Target, a TauD/TfdA-like domain-containing protein from Eurotiomycetidae: MNLSGPYDPTAFHGISSLHDANKHFQSKNGLSLVETKLKSLILQHGVSNLFGVALVHRHFDLEEGTILVEKDMVTAPWKYDDSFTKHGGRIVPISWFLKEGRPYSYEFGFFPYSKTDPPKLEQHASFVEAFFDTVNLHGLDNFVGLRRLSGHESTGMLECTEGKVNIMFSSNEIPAELLQNGTETMWFFDGQPPYRMYRCACTDTSISPNPNHNHINQP

Starting design, a 63-residue minibinder: VDLLDGTMYTLAEIRALAREVLARYEREGKAFDDDQRRRFVARAVDALIWAEYAYDGPNPRRR

Co-folded model of the target and the binder:
Amino acid sequence: MNLSGPYDPTAFHGISSLHDANKHFQSKNGLSLVETKLKSLILQHGVSNLFGVALVHRHFDLEEGTILVEKDMVTAPWKYDDSFTKHGGRIVPISWFLKEGRPYSYEFGFFPYSKTDPPKLEQHASFVEAFFDTVNLHGLDNFVGLRRLSGHESTGMLECTEGKVNIMFSSNEIPAELLQNGTETMWFFDGQPPYRMYRCACTDTSISPNPNHNHINQP
Amino acid sequence: VDLLDGTMYTLAEIRALAREVLARYEREGKAFDDDQRRRFVARAVDALIWAEYAYDGPNPRRR
Repeated sequence: MNLSGPYDPTAFHGISSLHDANKHFQSKNGLSLVETKLKSLILQHGVSNLFGVALVHRHFDLEEGTILVEKDMVTAPWKYDDSFTKHGGRIVPISWFLKEGRPYSYEFGFFPYSKTDPPKLEQHASFVEAFFDTVNLHGLDNFVGLRRLSGHESTGMLECTEGKVNIMFSSNEIPAELLQNGTETMWFFDGQPPYRMYRCACTDTSISPNPNHNHINQP
Repeated sequence: VDLLDGTMYTLAEIRALAREVLARYEREGKAFDDDQRRRFVARAVDALIWAEYAYDGPNPRRR
């Protein structure tokens, strides 16, 4: 299995909106799967400091030749080339979902040259296989994926989307009601309970004069 | 830059977008205090500048 294959934008195009992904996730009792079986796999394989669980979704379409890159709690489309380097660092996969029997990257992270490369999926092949087999067995292939831990999270976070930019806010930067109204989209099991969770705001951010095509309200 | 529909934005326009995002959340009944408002706008401005810069490649103007 090639766990680090080239980015495939057709895989990204198959990802659901937040609303549709969450609806399907709930219909399959996805939270129970995450909090029991997937948590147990992560803890049993000793990878809770490396990986968490993501609800696979997208907020907007990507142009050809761009990928989603997270840097400093901001995710946006970046042009890339075969070097996968830019702005004094490396661009490395951080999110994956199962498609056609193998994991596909759909989000990337910026890792400055001063940091060690994060672990590759190949170094955890038995865990990755068990994780995605479990997701497949529960009918959630295109909806539940693997997420690399980031170093930002001491508390819950809220992702807000504006145009083609996702901005992560920590819980102390926004009113608690805004955080509580978000949709749960990432679950991490590092440290001790209660485990931290990220949410996405519903942000059909229609910036006049271009209110369409922002992400989750695609017809 | 195609991040925001293919239109290049000035710094003033980016600030206006950031304030509009804040206003949208406030209209939904979310009560920001003054420090939260300042931090929200500052974070949104920095994010939108970086998105503009990263997509096009040129250095962002910092103001």

The site is built from target strands and their neighbouring loops and helices. It offers nonpolar side chains, including V74, V165, I167, F169, I174 and L178, alongside the acids E162 and E173. The binder's first helix meets target E162 and L178, while its second runs from target E173 across the strands to W78 and H87. All structures here are computer models, and every effect on binding is predicted from those models, with nothing measured. Each step edits the incumbent, the best design so far, and is compared with it.

Step 1 is Y25Q, and the variant's predicted grip on the target is looser than before. In the incumbent, Y25 on the first helix rests against target C160, L178, A201 and T203. Glutamine is smaller and more polar, so it probably covers this patch less well than a ring does. The variant has no reliable placement on the target, which leaves its own contacts unknown. Y25 stays.

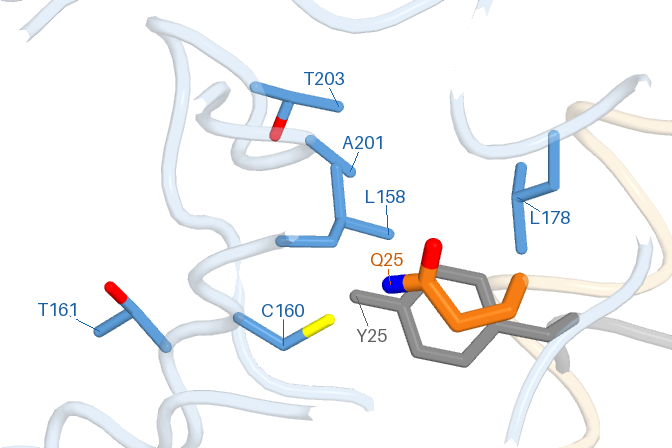
Y25Q near target C160, L178, A201 and T203, with the old side chain gray, the new one orange and target residues blue. These views use one predicted model apiece and draw its polar contacts as dashes; only those that persist from model to model count as bonds in the text.

Step 2: after Q36Y, the computed affinity for the target is lower. Binder Q36, on the second helix, lies against target E173, I174 and P175 and hydrogen-bonds to the backbone of I174. A rigid tyrosine may be unable to put a donor where the glutamine amide puts one, though the variant's position is too uncertain to confirm this. The edit is dropped.

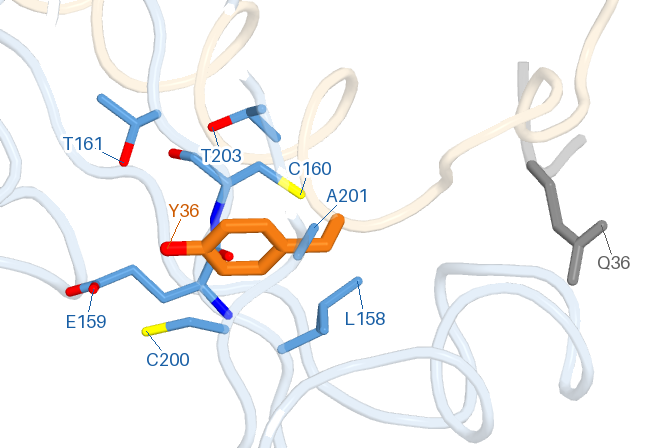
Q36Y, with the variant overlaid on the incumbent's pose and target L158, E159, C160, T161, C200, A201 and T203 drawn.

For step 3, consider Y25D, which tends to worsen modelled binding. Aspartate replaces the ring beside target C160, L178 and A201 with a short, charged group that is costly to shield from water. No dependable pose emerges. As with glutamine here, loss of broad nonpolar contact is a plausible cause, and the tyrosine is retained.

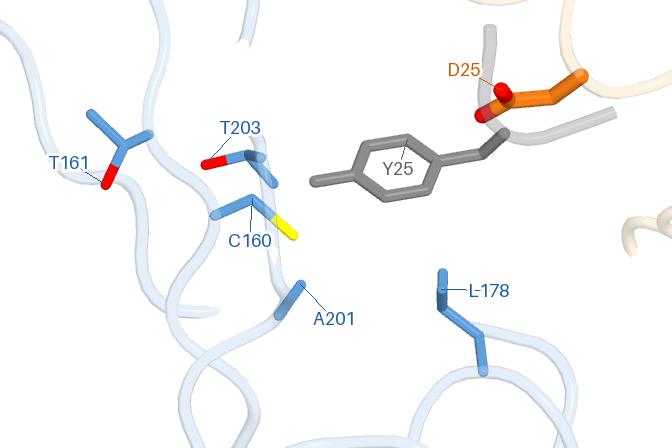
Y25D, with the variant overlaid on the incumbent's pose, shown with target C160, T161, L178, A201 and T203.

Step 4, comment attached to F40I: seems to hurt predicted binding. F40 projects from the binder's second helix onto target F169 and I174. Isoleucine is still hydrophobic, but it has less reach and no ring to set against the target's phenylalanine. Shape may therefore matter here, although the modelling does not settle where this variant sits. The incumbent stands.

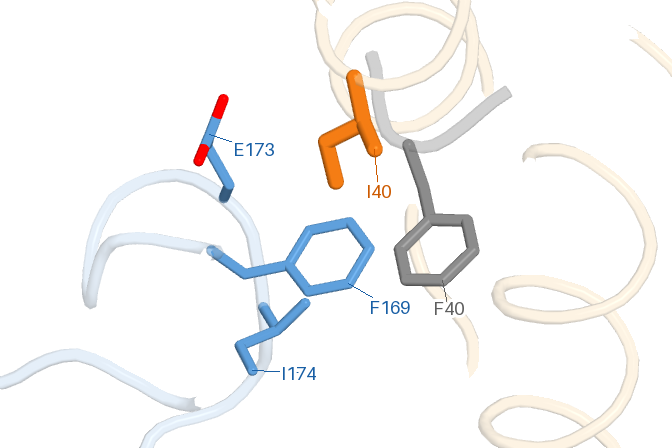
F40I beside target F169, E173 and I174.

When Q36N is applied in step 5, contact with the target is expected to weaken. Asparagine keeps the amide but is shorter by a methylene, which could leave it out of range of the target's I174 backbone. That is an inference from the glutamine's contacts, since the new complex is poorly defined. Q36 stays.

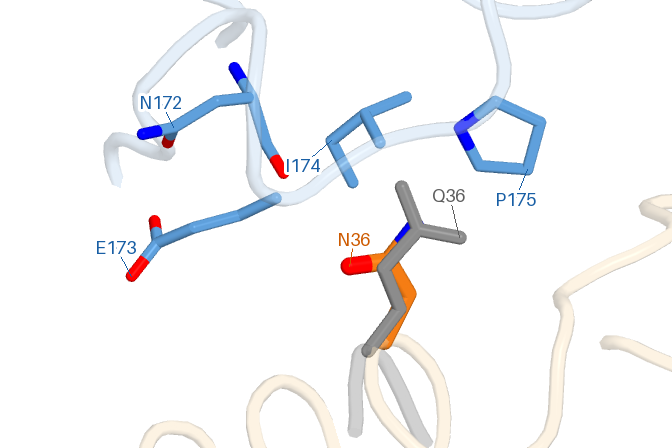
Q36N beside target N172, E173, I174 and P175.

Step 6 is A51Y, whose modelled hold on the target is looser than the incumbent's. A51, on the second helix, sets its methyl group against target V165. Where a helix comes this close, a tyrosine probably has too little room and could push the surfaces apart. There is no trustworthy pose to check this against, and the alanine is kept.

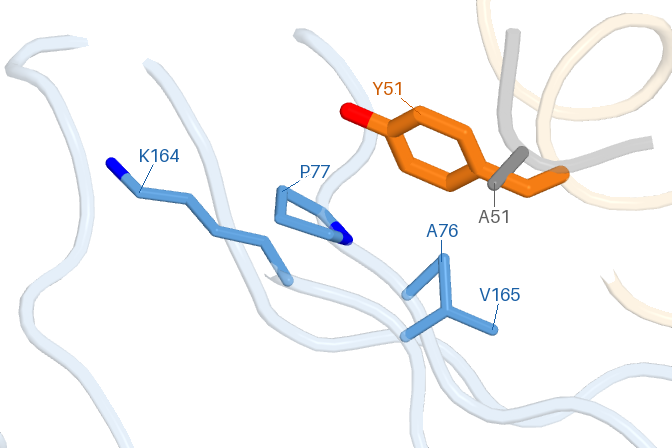
A51Y among target A76, P77, K164 and V165.

After A47V in step 7, predicted affinity is lower. Binder A47 sits a helical turn before A51 and touches target V74 and I167. Valine suits those neighbours chemically, but its branching adds bulk near the backbone and is less favourable in a helix. Either effect could contribute, and the variant's uncertain placement cannot separate them. The edit is set aside.

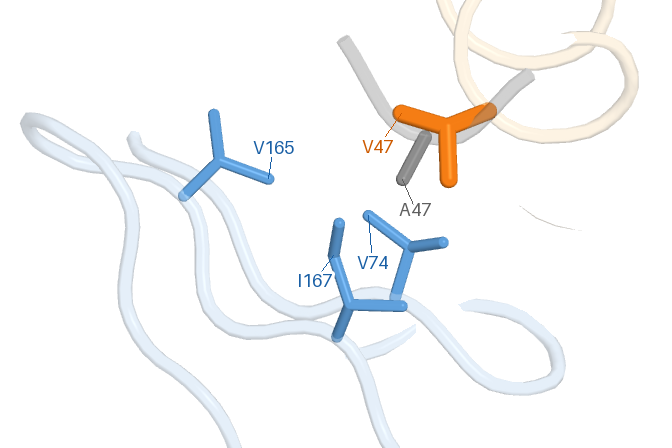
A47V facing target V74, V165 and I167.

Step 8 brings R37Q, which tends to worsen binding in the prediction. R37, on the binder's second helix, has no consistent contact with the target, and the glutamine variant cannot be placed with confidence. The contacts do not explain this result. The starting design remains the incumbent.

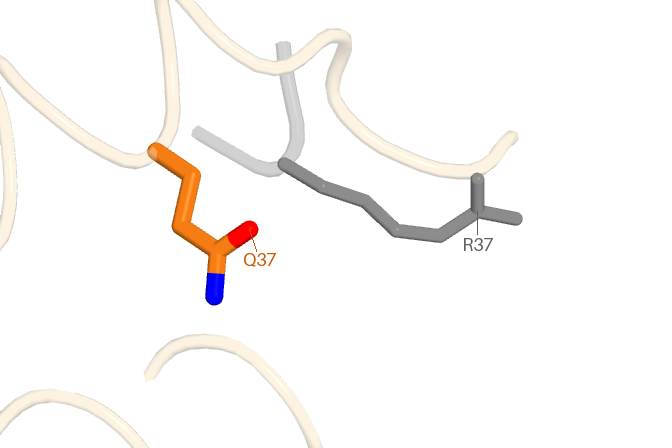
R37Q on the binder, with no target residue near enough to draw.

The comment on step 9, Q36R, is that it seems to hurt computed binding. Arginine can donate hydrogen bonds and might in principle pair with target E173, yet no convincing bound arrangement appears. With tyrosine and asparagine also ranked lower, the likely reading is that glutamine's length and compact amide together suit the target backbone at I174. Q36 is kept.

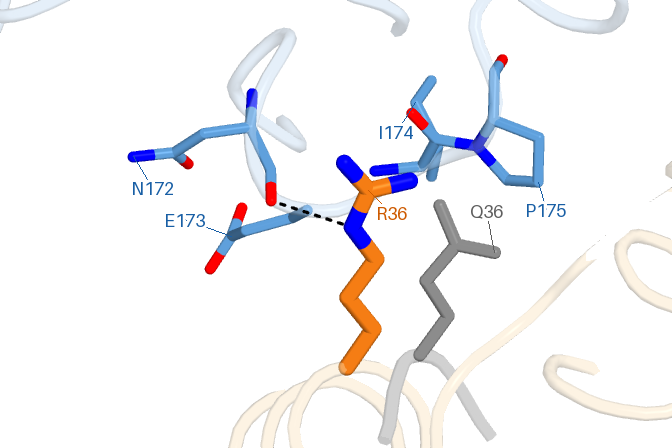
Q36R alongside target N172, E173, I174 and P175.

When L48F is applied in step 10, binding is predicted to strengthen greatly. Leucine at this second-helix position touches only target V165, whereas phenylalanine also reaches E162 and I167. The broader ring appears to fill space over the target strands that leucine leaves open. The binder also shifts, and the backbone of its Y55 gains hydrogen bonds to the backbone of target K79 and to K86, so the benefit may extend beyond the ring itself. The L48F variant becomes the incumbent.

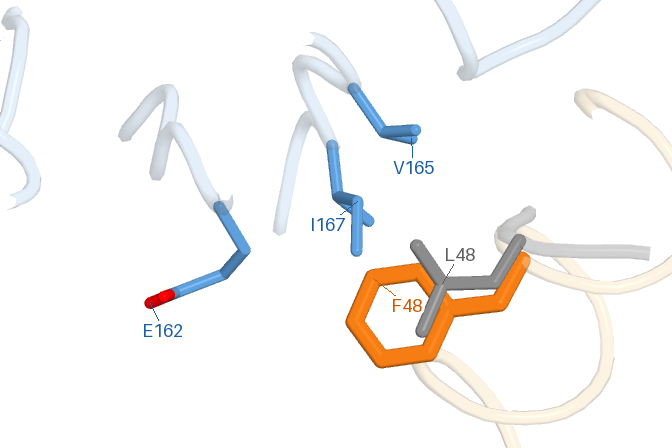
L48F against target E162, V165 and I167.

Step 11 is R43E, and this variant's predicted grip is far looser than before. In the incumbent, R43 on the second helix lies against target M73, F169 and E173, hydrogen-bonds to the M168 backbone and forms a salt bridge with E173. Glutamate cannot donate that hydrogen bond and would bring negative charge toward an acid. The variant finds no credible pose, consistent with lost attraction and added repulsion. R43 stays.

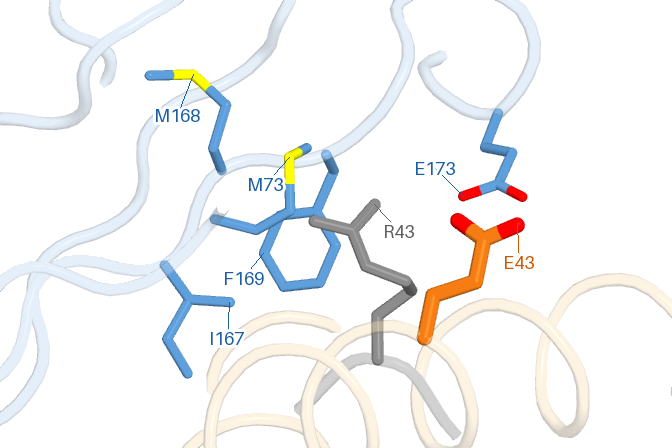
R43E near target M73, I167, M168, F169 and E173.

After L3I in step 12, modelled affinity is about the same. In the binder's N-terminal loop, leucine and isoleucine alike only graze target V165. The pose moves: binder V1 gains a backbone-to-backbone hydrogen bond with target G163, and binder D2 settles against that glycine, while binder Y55 loses its backbone bonds to target K79 and K86. These gains and losses may roughly cancel. The incumbent keeps L3.

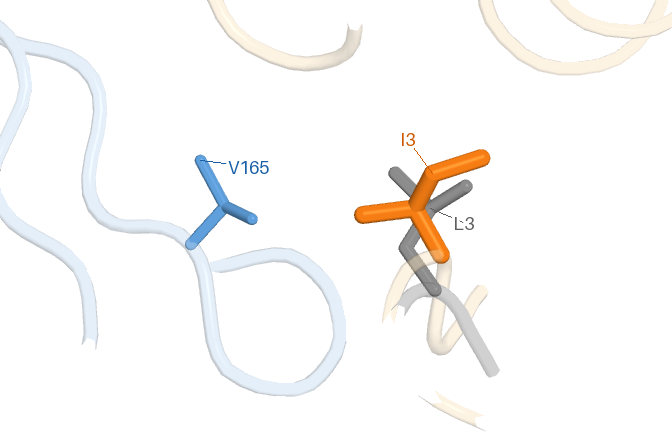
L3I next to target V165.

For step 13, consider K30Y, which tends to improve predicted binding. K30, in the loop between the binder's helices, leans on target E177 and L178. Tyrosine keeps those contacts, reaches target I216 and hydrogen-bonds to N181. A ring with a polar tip seems well matched to this mixed surface. As the pose adjusts, binder F32 and F40 pick up contact with target I174, and binder R43 meets target I167 but gives up its hydrogen bond to the M168 backbone. K30Y is carried forward with L48F.

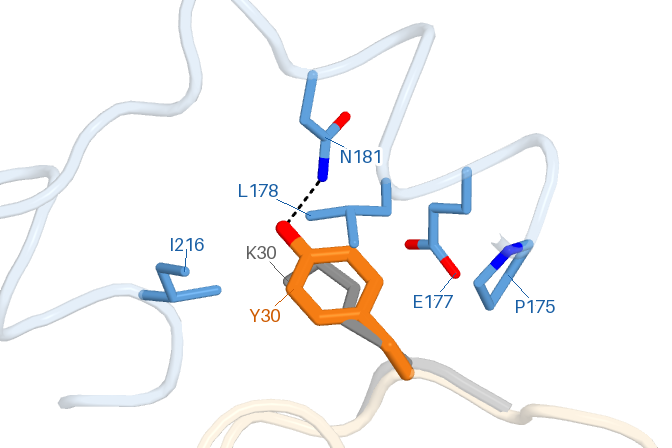
K30Y among target P175, E177, L178, N181 and I216.

Step 14, comment attached to F32M: seems to hurt modelled binding. F32, in the same binder loop, covers target I174 and P175, while methionine retains only P175. The binder moves, with its Q36 no longer nestling against target E173 and I174 and its L4 leaving target P77. The stiff ring may brace the binder in a way that a flexible chain cannot. F32 is retained.

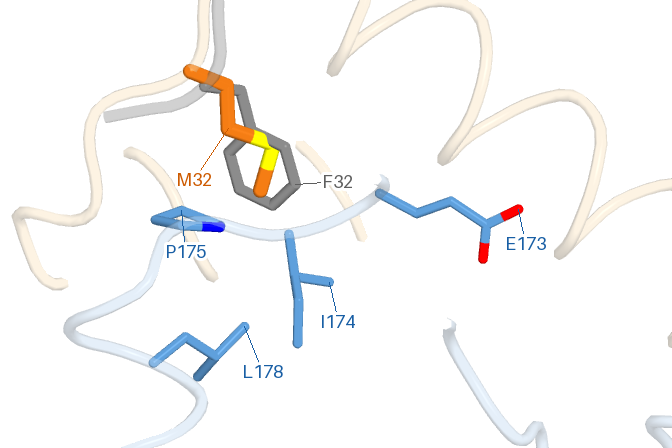
F32M beside target E173, I174, P175 and L178.

When R43Y is applied in step 15, the hold on the target is expected to weaken. Tyrosine still lies against target F169 and E173, but it loses M73 and I167, and the salt bridge to E173 becomes a hydrogen bond. Elsewhere, binder L17 gains contact with target E162 and binder R39 loses contact with target E173. Together with the glutamate result, this suggests that the position benefits from both positive charge and long reach. The edit is not kept.

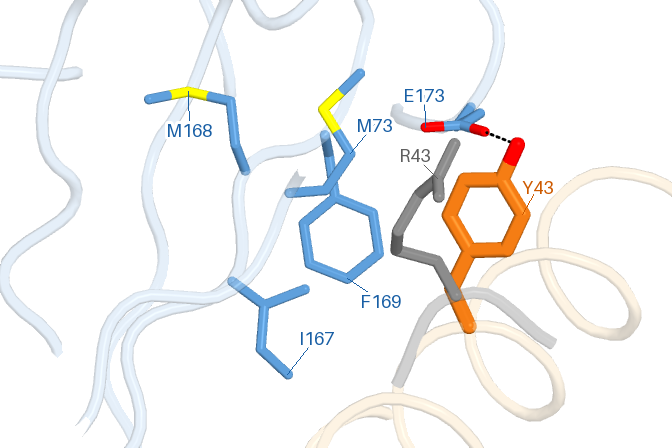
R43Y near target M73, I167, M168, F169 and E173.

The best design in the series carries L48F and K30Y, ranks far above the start in predicted binding and has a confidently modelled interface. Its sequence is: VDLLDGTMYTLAEIRALAREVLARYEREGYAFDDDQRRRFVARAVDAFIWAEYAYDGPNPRRR

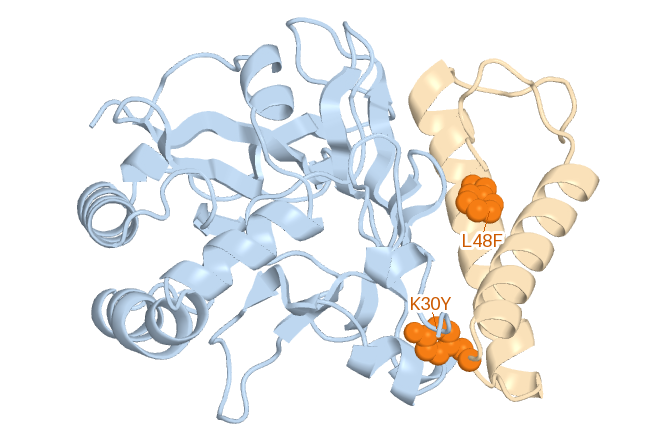
The whole final complex, with the target pale blue, the binder pale orange and the side chains changed by K30Y and L48F as orange spheres.

For this target, the predictions favour aromatic side chains where there is nonpolar surface to cover and room to cover it. Binder F48 spans target E162, V165 and I167, and binder Y30 joins contact at target L178 and I216 with a hydrogen bond to N181. Binder Y25 on target L178, F32 on I174 and P175, and F40 on F169 and I174 each outrank the nonaromatic replacements tried. At binder positions 47 and 51, close against target V74, I167 and V165, alanine is favoured over the larger residue tried at each.

Among the polar contacts, the predictions favour glutamine at binder position 36, reaching the target's I174 backbone, and arginine at 43, pairing with target E173. The final model also has salt bridges from binder R24 to target E162 and from binder D56 to target K79, and sets binder W50 against target K71, V74, W78 and H87, though no edit tests these.

The computed rankings argue against putting an acid opposite target E173, trading interface rings for smaller or more flexible side chains, crowding the alanine positions, or changing the reach of binder Q36. They also prefer arginine to glutamine at binder position 37, for no visible reason. The preferences at binder positions 25, 36, 37, 40, 47 and 51 come only from edits to the starting design that gave uncertain poses, so the chemistry offered for them is tentative.